The target is the bacterial small ribosomal subunit protein uS9.

Target sequence: MQETKEKFIQKTGRRKTAIARVRLLKPGKGHIIVNEQPVDHYFSDIYRAENHILKPLILVGLDKKFDLSIKVEGGGKNAQIDAIKLAIARTIISYDEKYKTTLKKEGFLTRDSRMKERKKYGLKRARKAPQFRKR

Starting minibinder: GEEEQEAIDEVLAELAEDLEEFEKLIEAARKEKSPEYRELFLLAAKYIGEDFAETAEEIAAHPAPREHQRRRLRELKARHRRLMARFRRAQ

Backbone model:
């Protein structure tokens, strides 16, 4: 595990037409914001949405270690939650790859056939991610 | 090459989206009554501001950007500077 003073880990996830970008923030207390709102405000119409979102973190014992800043668009709210969970699982692997086997075994990782290796052209953010854009 | 140009354009677009989020997080923090969520909005905004500065420096130092991309970067940097002033006042 490599600890830095820097910022955040960012990953994306997709489910149907829903796209989620998750930023894993350090240090944290397990709080979640979605689209500039507390999670329970954004997902007020989904029973236990926060618990569903936290499942990958709870599985690996990290649910109180980070805060999450999430952006979602597209699809319905349930598809958005699924996209978020995939993105979170990917942030956990980026944080420490030792969790990959556990997350895969429990079904939190699916292959995304649209993920491709990208060159870094001297830029940290040169890798292409699913775009979180308005039409 | 063209692949570098596409990557630079994608990063510039991501920076623009980040500045939109930055502004919204500052405003959310101003409205939020919960101290814990206010702190989270401000922390998320802080990290965007810092990440923008690092990424902008990388693009500015990179040899590949064309003039229209450098002009776009200057526009984004000006907006970032104004938002940083608002962020500092919101703390």
């Amino acid at each position: 595990m490599q600890e830095t003073k820097e910022k955040f880990i960012q990953k994306t996830g997709r489910r149907k037409t829903a796209i989620a970008r998750v930023r894993l923030l350090k240090p944290g207390k397990g709080h979640i914001i979605v689209n500039e709102q507390p999670v329970d405000h954004y997902f007020s119409d989904i029973y236990r949405a926060e618990n569903h979102i936290l499942k990958p973190l709870i599985l690996v014992g990290l649910d109180k270690k980070f805060d999450l800043s999430i952006k979602v668009e597209g699809g319905g709210k349930n598809a958005q939650i699924d996209a978020i969970k995939l993105a979170i699982a990917r942030t956990i692997i980026s944080y420490d790859e030792k969790y990959k086997t556990t997350l895969k075994k429990e079904g939190f990782l699916t292959r995304d056939s649209r993920m491709k290796e990208r060159k870094k052209y001297g830029l940290k953010r040169a890798r292409k991610a699913p775009q979180f854009r308005k039409r | 090459g063209e692949e570098e140009q596409e990557a630079i354009d994608e990063v510039l677009a991501e920076l623009a989206e980040d500045l939109e989020e930055f502004e919204k997080l500052i405003e959310a923090a101003r409205k939020e009554k919960s101290p814990e969520y206010r702190e989270l909005f401000l922390l998320a905004a802080k990290y965007i501001g810092e990440d923008f500065a690092e990424t902008a420096e990388e693009i500015a130092a990179h040899p590949a950007p064309r003039e229209h991309q450098r002009r776009r970067l200057r526009e984004l940097k000006a907006r970032h500077r104004r938002l940083m002033a608002r962020f500092r006042r919101a703390q």

All structures here are computed, and the effect of each sequence change is inferred from the predicted interface rather than measured.

How do the binder mutations E14K, D18E and E21M alter recognition of the target?

Prediction: Recognition worsens sharply, and the starting design remains the template, the best design so far. In its first helix, E14, D18 and E21 form salt bridges with the target's R21, R23 and R125. The candidate has no reliable pose. Reversing one negative charge and removing another probably suits these arginines poorly.

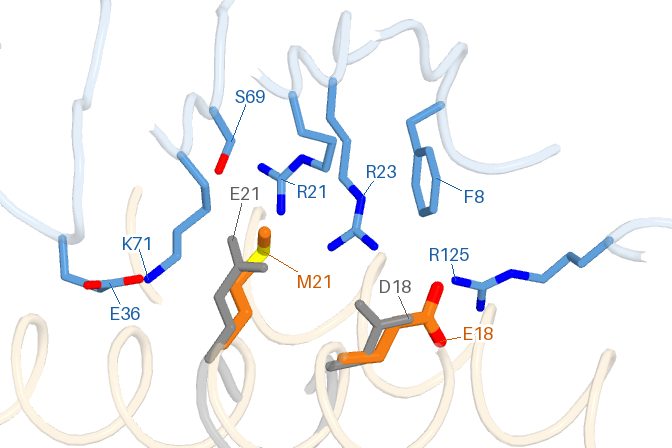
E21M and D18E are overlaid on the earlier pose near target R21, R23 and R125, with old side chains gray, new ones orange and target residues blue. In every panel, a dashed line is a polar contact in that particular model; the text follows the consensus of the predictions, so the two can differ.

Can E10V with D51A be regarded as beneficial for engaging the target?

Prediction: No, the pair is detrimental. Position 10 has no steady contact before or after. In the second helix, D51 rests against target F8 and pairs with target R125, whereas alanine does neither. Binder E3 also loses its hydrogen bond to target Y121. The missing acid at 51 is the likelier cause.

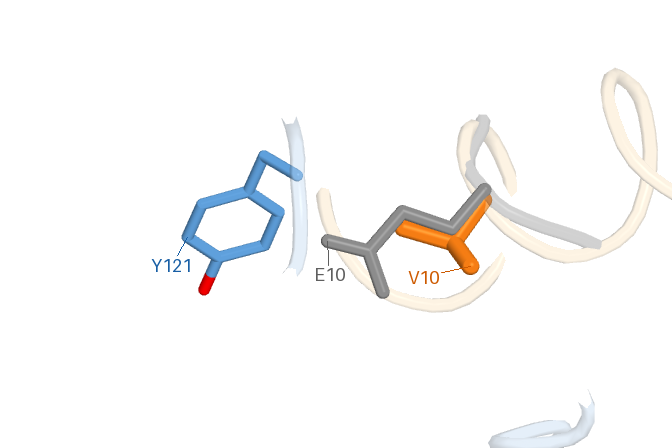
E10V is shown with target Y121, the old binder laid onto the new pose.

Where does a candidate with E17S and D51E stand relative to the template in binding?

Prediction: Ahead, and it becomes the template. Serine gives up E17's faint contact with the target's tail. The longer acid at 51 trades target F8 and R125 for a salt bridge with target R23. As the pose shifts, binder Y37 gains target H31, while binder D18 loses its salt bridges. These exchanges do not clearly explain the gain.

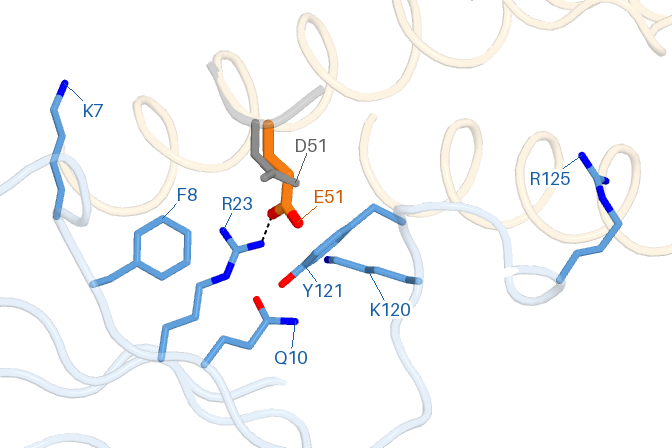
D51E is shown with target F8, R23 and R125.

Is there any binding benefit from E10D, V11A, Y37L and F41S?

Prediction: None, the set is a major liability. In the template, Y37 and F41 cover the target's I33 and P38, V11 meets target L123, and E10 has no steady partner. No dependable pose emerges for the candidate. Replacing both aromatic rings with smaller groups plausibly strips away much of the nonpolar contact.

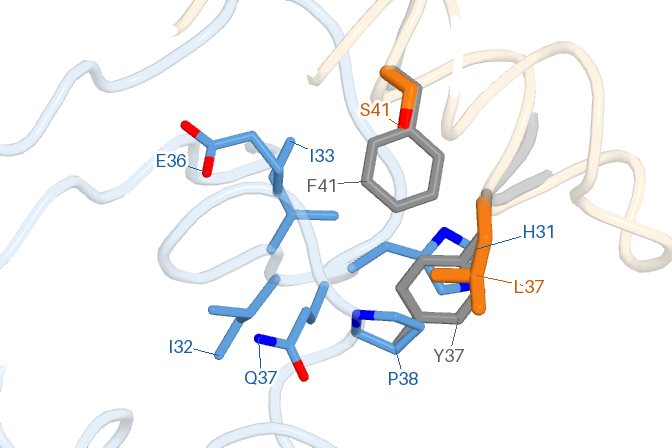
F41S and Y37L are overlaid on the earlier pose near target H31, I33 and P38.

What happens to binding with Y37F, L40Y, I48V and E58D?

Prediction: It likely falls steeply. The template's Y37 and L40 share target H31 and I33, with L40 also reaching target D67, while I48 and E58 only graze the target. The candidate cannot be placed with confidence. A bulky tyrosine at 40 may crowd this patch, though the other mutations could contribute.

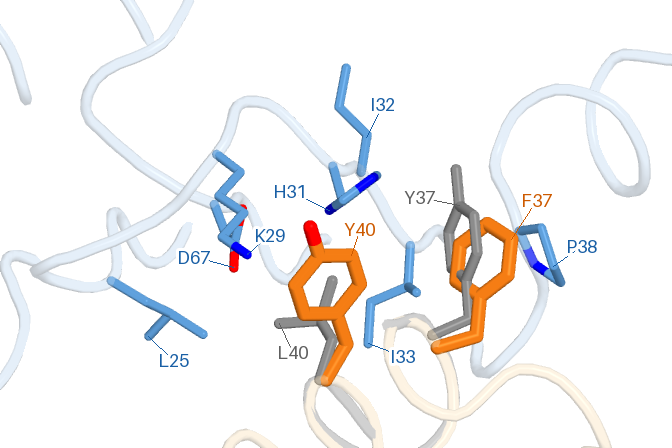
L40Y and Y37F are overlaid on the earlier pose near target H31, I33 and D67.

How do D9E, F41Y and T55I change the way the binder recognises the target?

Prediction: Recognition becomes much worse. In a shifted pose, Y41 keeps target I33 and E36 but loses the Q37 and P38 contacts that phenylalanine makes. Position 9 stays unengaged, and I55 merely brushes target R125. The added hydroxyl may fit poorly, and a new hydrogen bond from binder E36 to target H31 does not rescue the candidate.

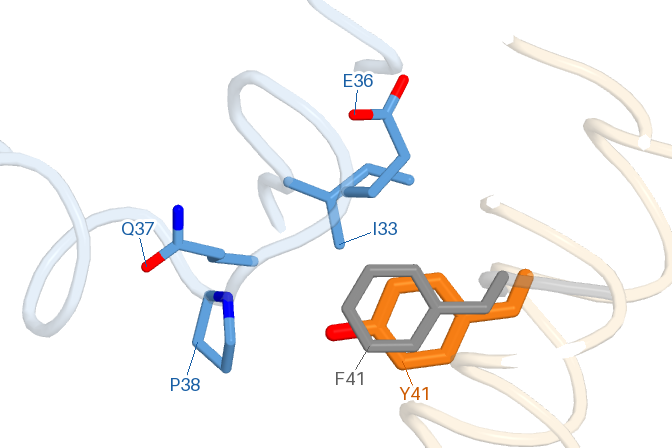
F41Y is shown with target I33, E36, Q37 and P38.

Do E4Q, E14D, K46G and E58D help the binder engage the target?

Prediction: No, they hinder it. The pose shifts, position 14 swaps a light touch on target Y121 for one on R125, and position 58 slips away from target G122. Positions 4 and 46 make no steady contact either way. So little contact changes that the cause is unclear, although glycine at 46 could destabilise the second helix.

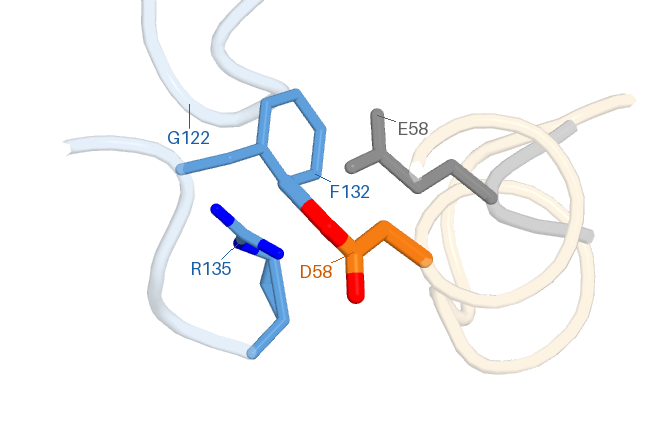
E58D is shown with target G122, F132 and R135.

Where do L25M, F41A and E51K leave binding relative to the template?

Prediction: Far behind, without a trustworthy pose. Binder L25 normally lies against target E36, beside the patch covered by F41. Alanine removes that ring, and lysine puts a positive charge where E51 pairs with target R23. Lost packing and charge repulsion are both reasonable explanations.

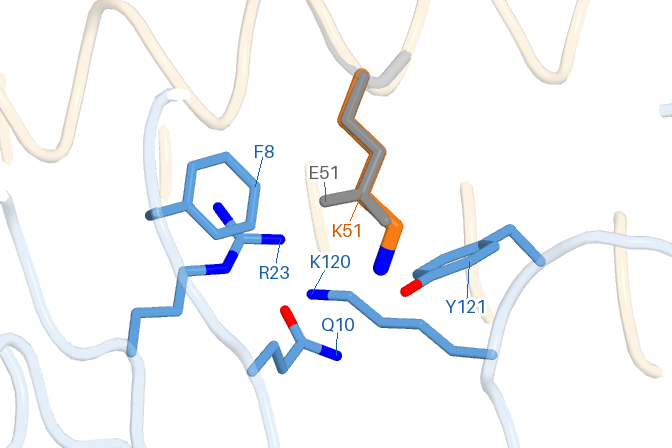
E51K is overlaid on the earlier pose near target F8, Q10 and R23.

Does binding gain anything from L25H and K46W?

Prediction: No, it suffers badly. Histidine at 25 still touches target E36, as leucine does, and position 46 still has no steady partner. The pose moves, bringing binder A28 against target E36 too. The contacts do not account for so large a drop.

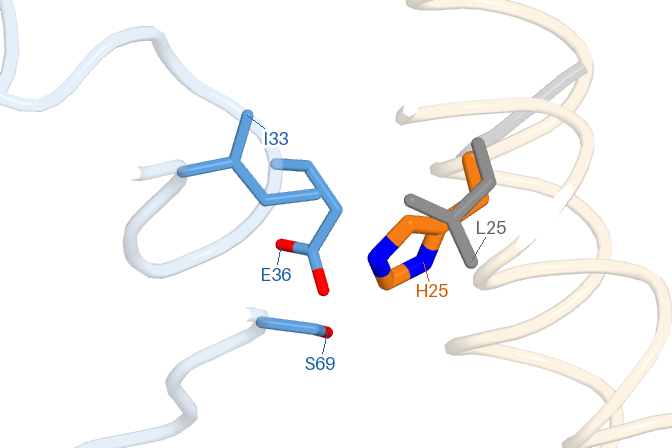
L25H is shown with target I33, E36 and S69.

What becomes of binding with E32W, L43F and I48D?

Prediction: It likely drops a long way, and no convincing pose is found. In the template, the loop residue E32 skims target P38, L43 sits on target L25, and I48 lightly touches target R23. An acid near arginine might seem attractive, but aspartate is a poor helix former and may disrupt the binder's own packing.

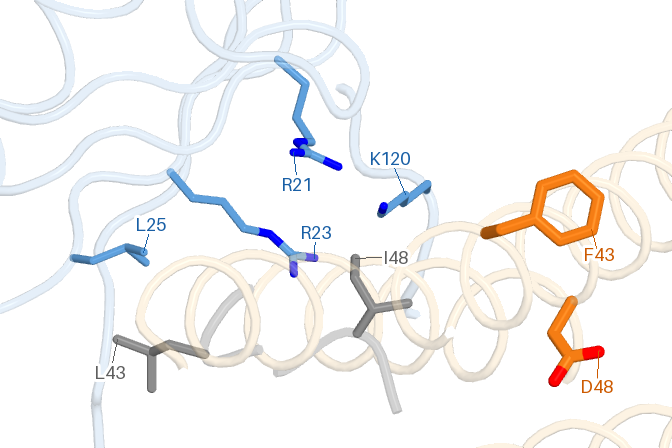
I48D and L43F are overlaid on the earlier pose near target R23 and L25.

How do E36D, L40V and Y47F affect recognition of the target?

Prediction: Recognition improves, and this candidate becomes the template. D36 keeps target H31 and adds a salt bridge with target K29. The smaller V40 retains leucine's partners, target H31, I33 and D67. F47 stays on target L25, exchanging K7 and F8 for K26. In the shifted pose, binder D18 pairs with target R23 and R125, and binder E21 with R23. Better charge pairing may explain the gain, but no single mutation can be credited.

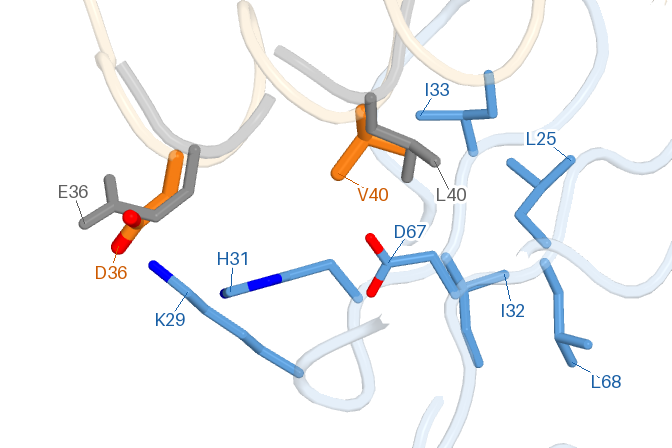
L40V and E36D are shown with target K29, H31, I33 and D67.

Can E4I, L15E and F52Y be considered good for engagement?

Prediction: No, they are strongly detrimental. The template's E4 leans on target Y121, while L15 and F52 have only glancing contact with target R125. The candidate's pose is too uncertain to read. If L15 and F52 mainly hold the binder's helices together, making them more polar could loosen the fold.

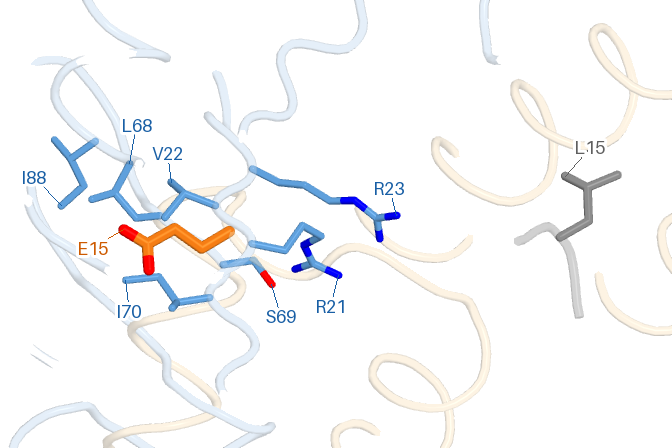
L15E is overlaid on the earlier pose near target R21, V22 and R23.

How does a candidate with L15I, E20S, E21D and E58D compare with the template in binding?

Prediction: It falls far behind, with no reliable pose. In the template, E21 bridges to target R21 and R23, and E58 hydrogen bonds to the backbone of target K124. L15 and E20 make little or no contact. Aspartate preserves charge but shortens reach, which may matter at both 21 and 58.

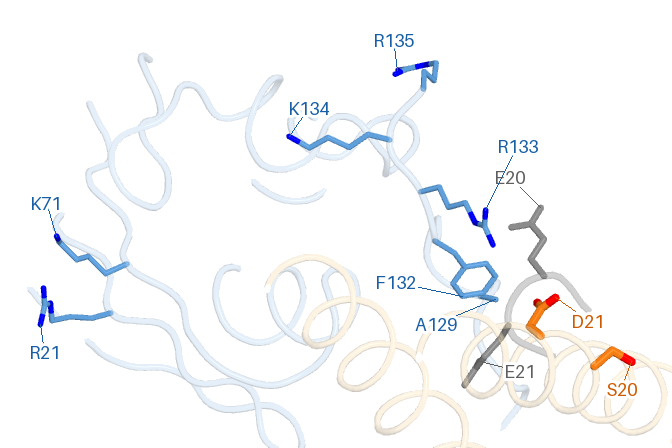
E21D and E20S are shown with target R21, K71 and R133.

Any binding benefit from S17G and K24I?

Prediction: None, and the cost is large. S17 has no steady partner, while K24 lies against target E36 and close to the like-charged target K71. Removing that repulsion might look useful, yet the candidate has no dependable pose. Glycine may weaken the first helix, and isoleucine cannot complement the target's acid.

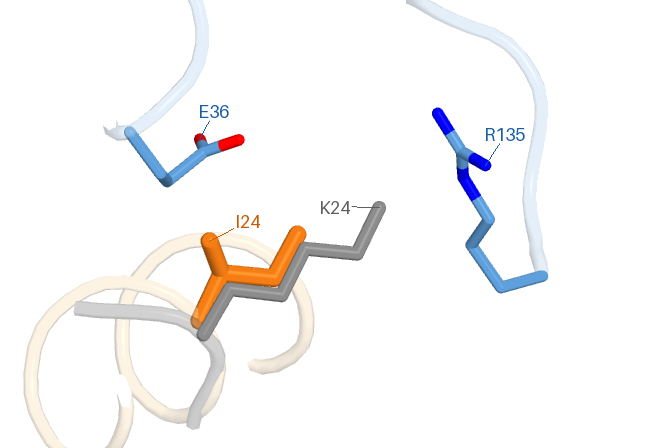
K24I is overlaid on the earlier pose near target E36 and R135.

What happens to binding with L43R, E67P, Q69H and R86E?

Prediction: It likely goes up, and these mutations are carried forward. R43 keeps leucine's contact with target L25, adding a hydrogen bond to the backbone of target P27 and a salt bridge with target D67. Arginine suits such a site, having a nonpolar stem and a charged tip. Binder F47 gains target I9 and Q10, and I48 settles on target R23, although binder E21 and E39 lose salt bridges to target R21 and K29, respectively. The other mutations lie in the third helix without steady target contact, so R43 is the probable, though unproven, contributor.

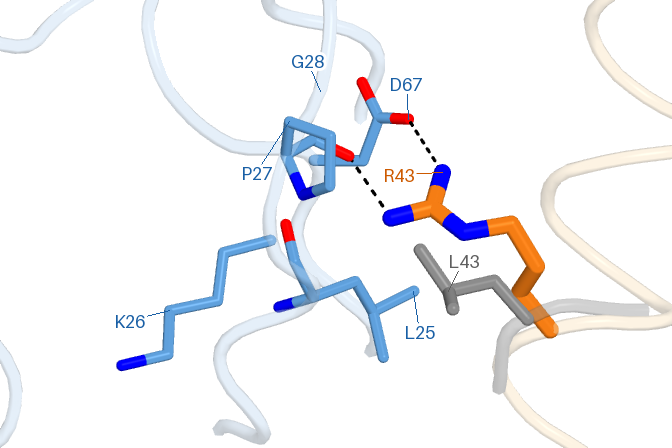
L43R is shown with target L25, P27 and D67.

How is recognition altered by K24W and I48Q?

Prediction: It worsens greatly. W24 still touches target E36, and Q48 replaces packing against target R23 with a hydrogen bond. However, binder D18 and E21 both lose their salt bridges to R23, with E21 turning to target R21, and binder F47 loses target Q10. The new hydrogen bond seems a poor trade for the charge network around R23.

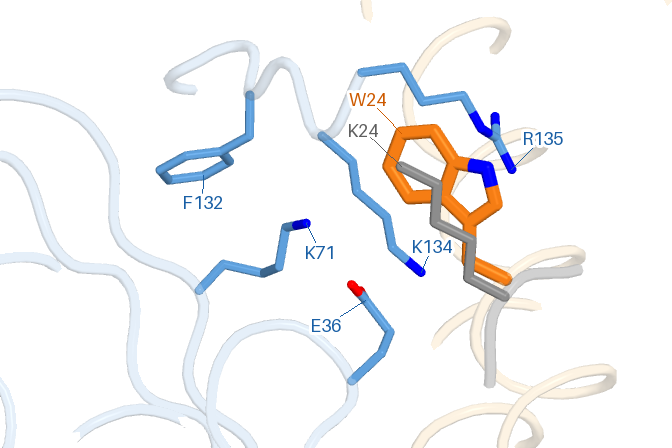
K24W is shown with target E36 and K71.

Are E32S, E50F, E51D and E58Q beneficial for engaging the target?

Prediction: No, they are detrimental. F50 loses the glutamate's contacts with target K7 and F8. D51 leaves target F8 and R125 to pair with R127. Q58 gives up target L123 and K124, including the backbone hydrogen bond, and only brushes residues further along the tail. S32 loses a faint touch on target P38. The glutamates' length and charge together appear to suit this basic surface.

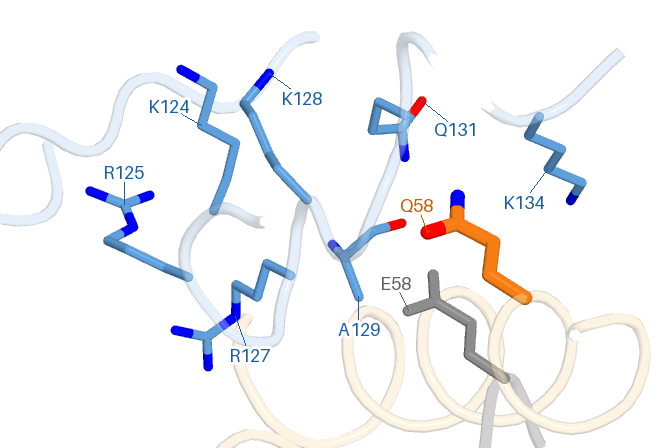
E58Q is shown with target K124, R127, K128 and Q131.

Where does the candidate with F47E and E58F stand in binding?

Prediction: Far behind the template, and it cannot be placed confidently. F47 normally nestles among target F8, I9, Q10, R23 and L25, while E58 holds the backbone of target K124. The exchange puts a charge on a largely nonpolar patch and removes a hydrogen-bonding side chain, and either could be costly.

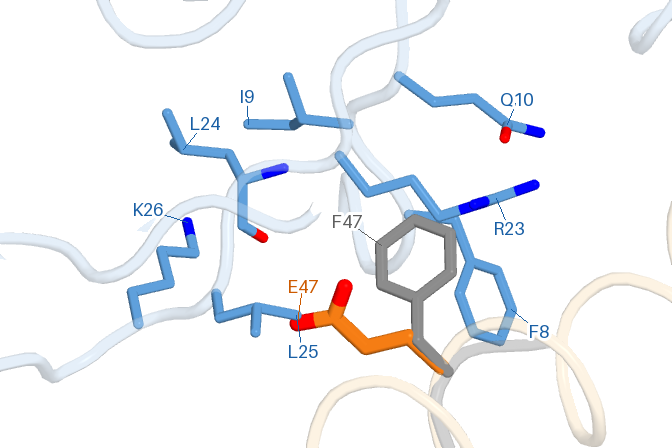
F47E is overlaid on the earlier pose near target F8, I9, Q10 and L25.

Is there a binding benefit from I8T, K24R and F47M?

Prediction: No, together they are a liability. R24 gains a salt bridge with target E36 but remains near target K71, and T8 loses a slight contact with target L123. M47 only grazes the site that phenylalanine fills, while binder E50 and E54 come away from target F8. A flexible methionine apparently substitutes poorly for the flat ring.

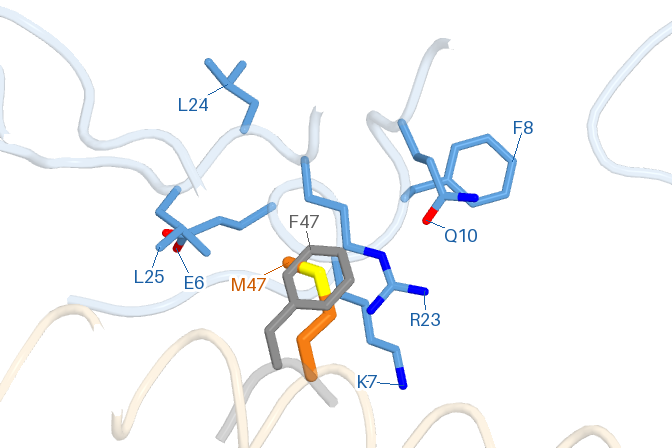
F47M is shown with target F8, Q10, R23 and L25.

The best design overall carries E17S, E36D, L40V, L43R, Y47F, D51E, E67P, Q69H and R86E. It has a confidently modelled interface and is predicted to bind far better than the start.

Final minibinder: GEEEQEAIDEVLAELASDLEEFEKLIEAARKEKSPDYREVFLRAAKFIGEEFAETAEEIAAHPAPRPHHRRRLRELKARHRRLMAEFRRAQ

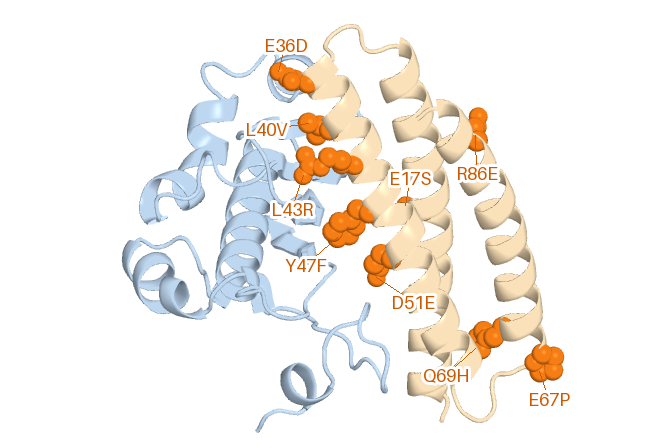
The final complex shows the target in pale blue and the binder in pale orange, with side chains that differ from the start as orange spheres.

For this target, the predictions favor nonpolar anchors flanked by acids, with the caution that every mutation is tested in company. On the binder's second helix, Y37, a compact V40 and F41 cover the patch around target I33, and F47 lies between target F8 and L25, with I48 against target R23. Aspartate at 36 meets target K29, while arginine at 43 reaches target D67 and the P27 backbone.

The target's basic residues call for negative charge. Binder E10, E14, D18 and E21 face target R118, R21, R23 and R125, and glutamates at 50, 51, 54 and 58 engage target K7, R125 and K124. The predictions argue against neutralising or reversing the acids that form these contacts, shortening the glutamates at 21, 51 and 58, removing the rings at 37, 41 and 47, placing glycine within the helices, or making positions 15 and 48 polar.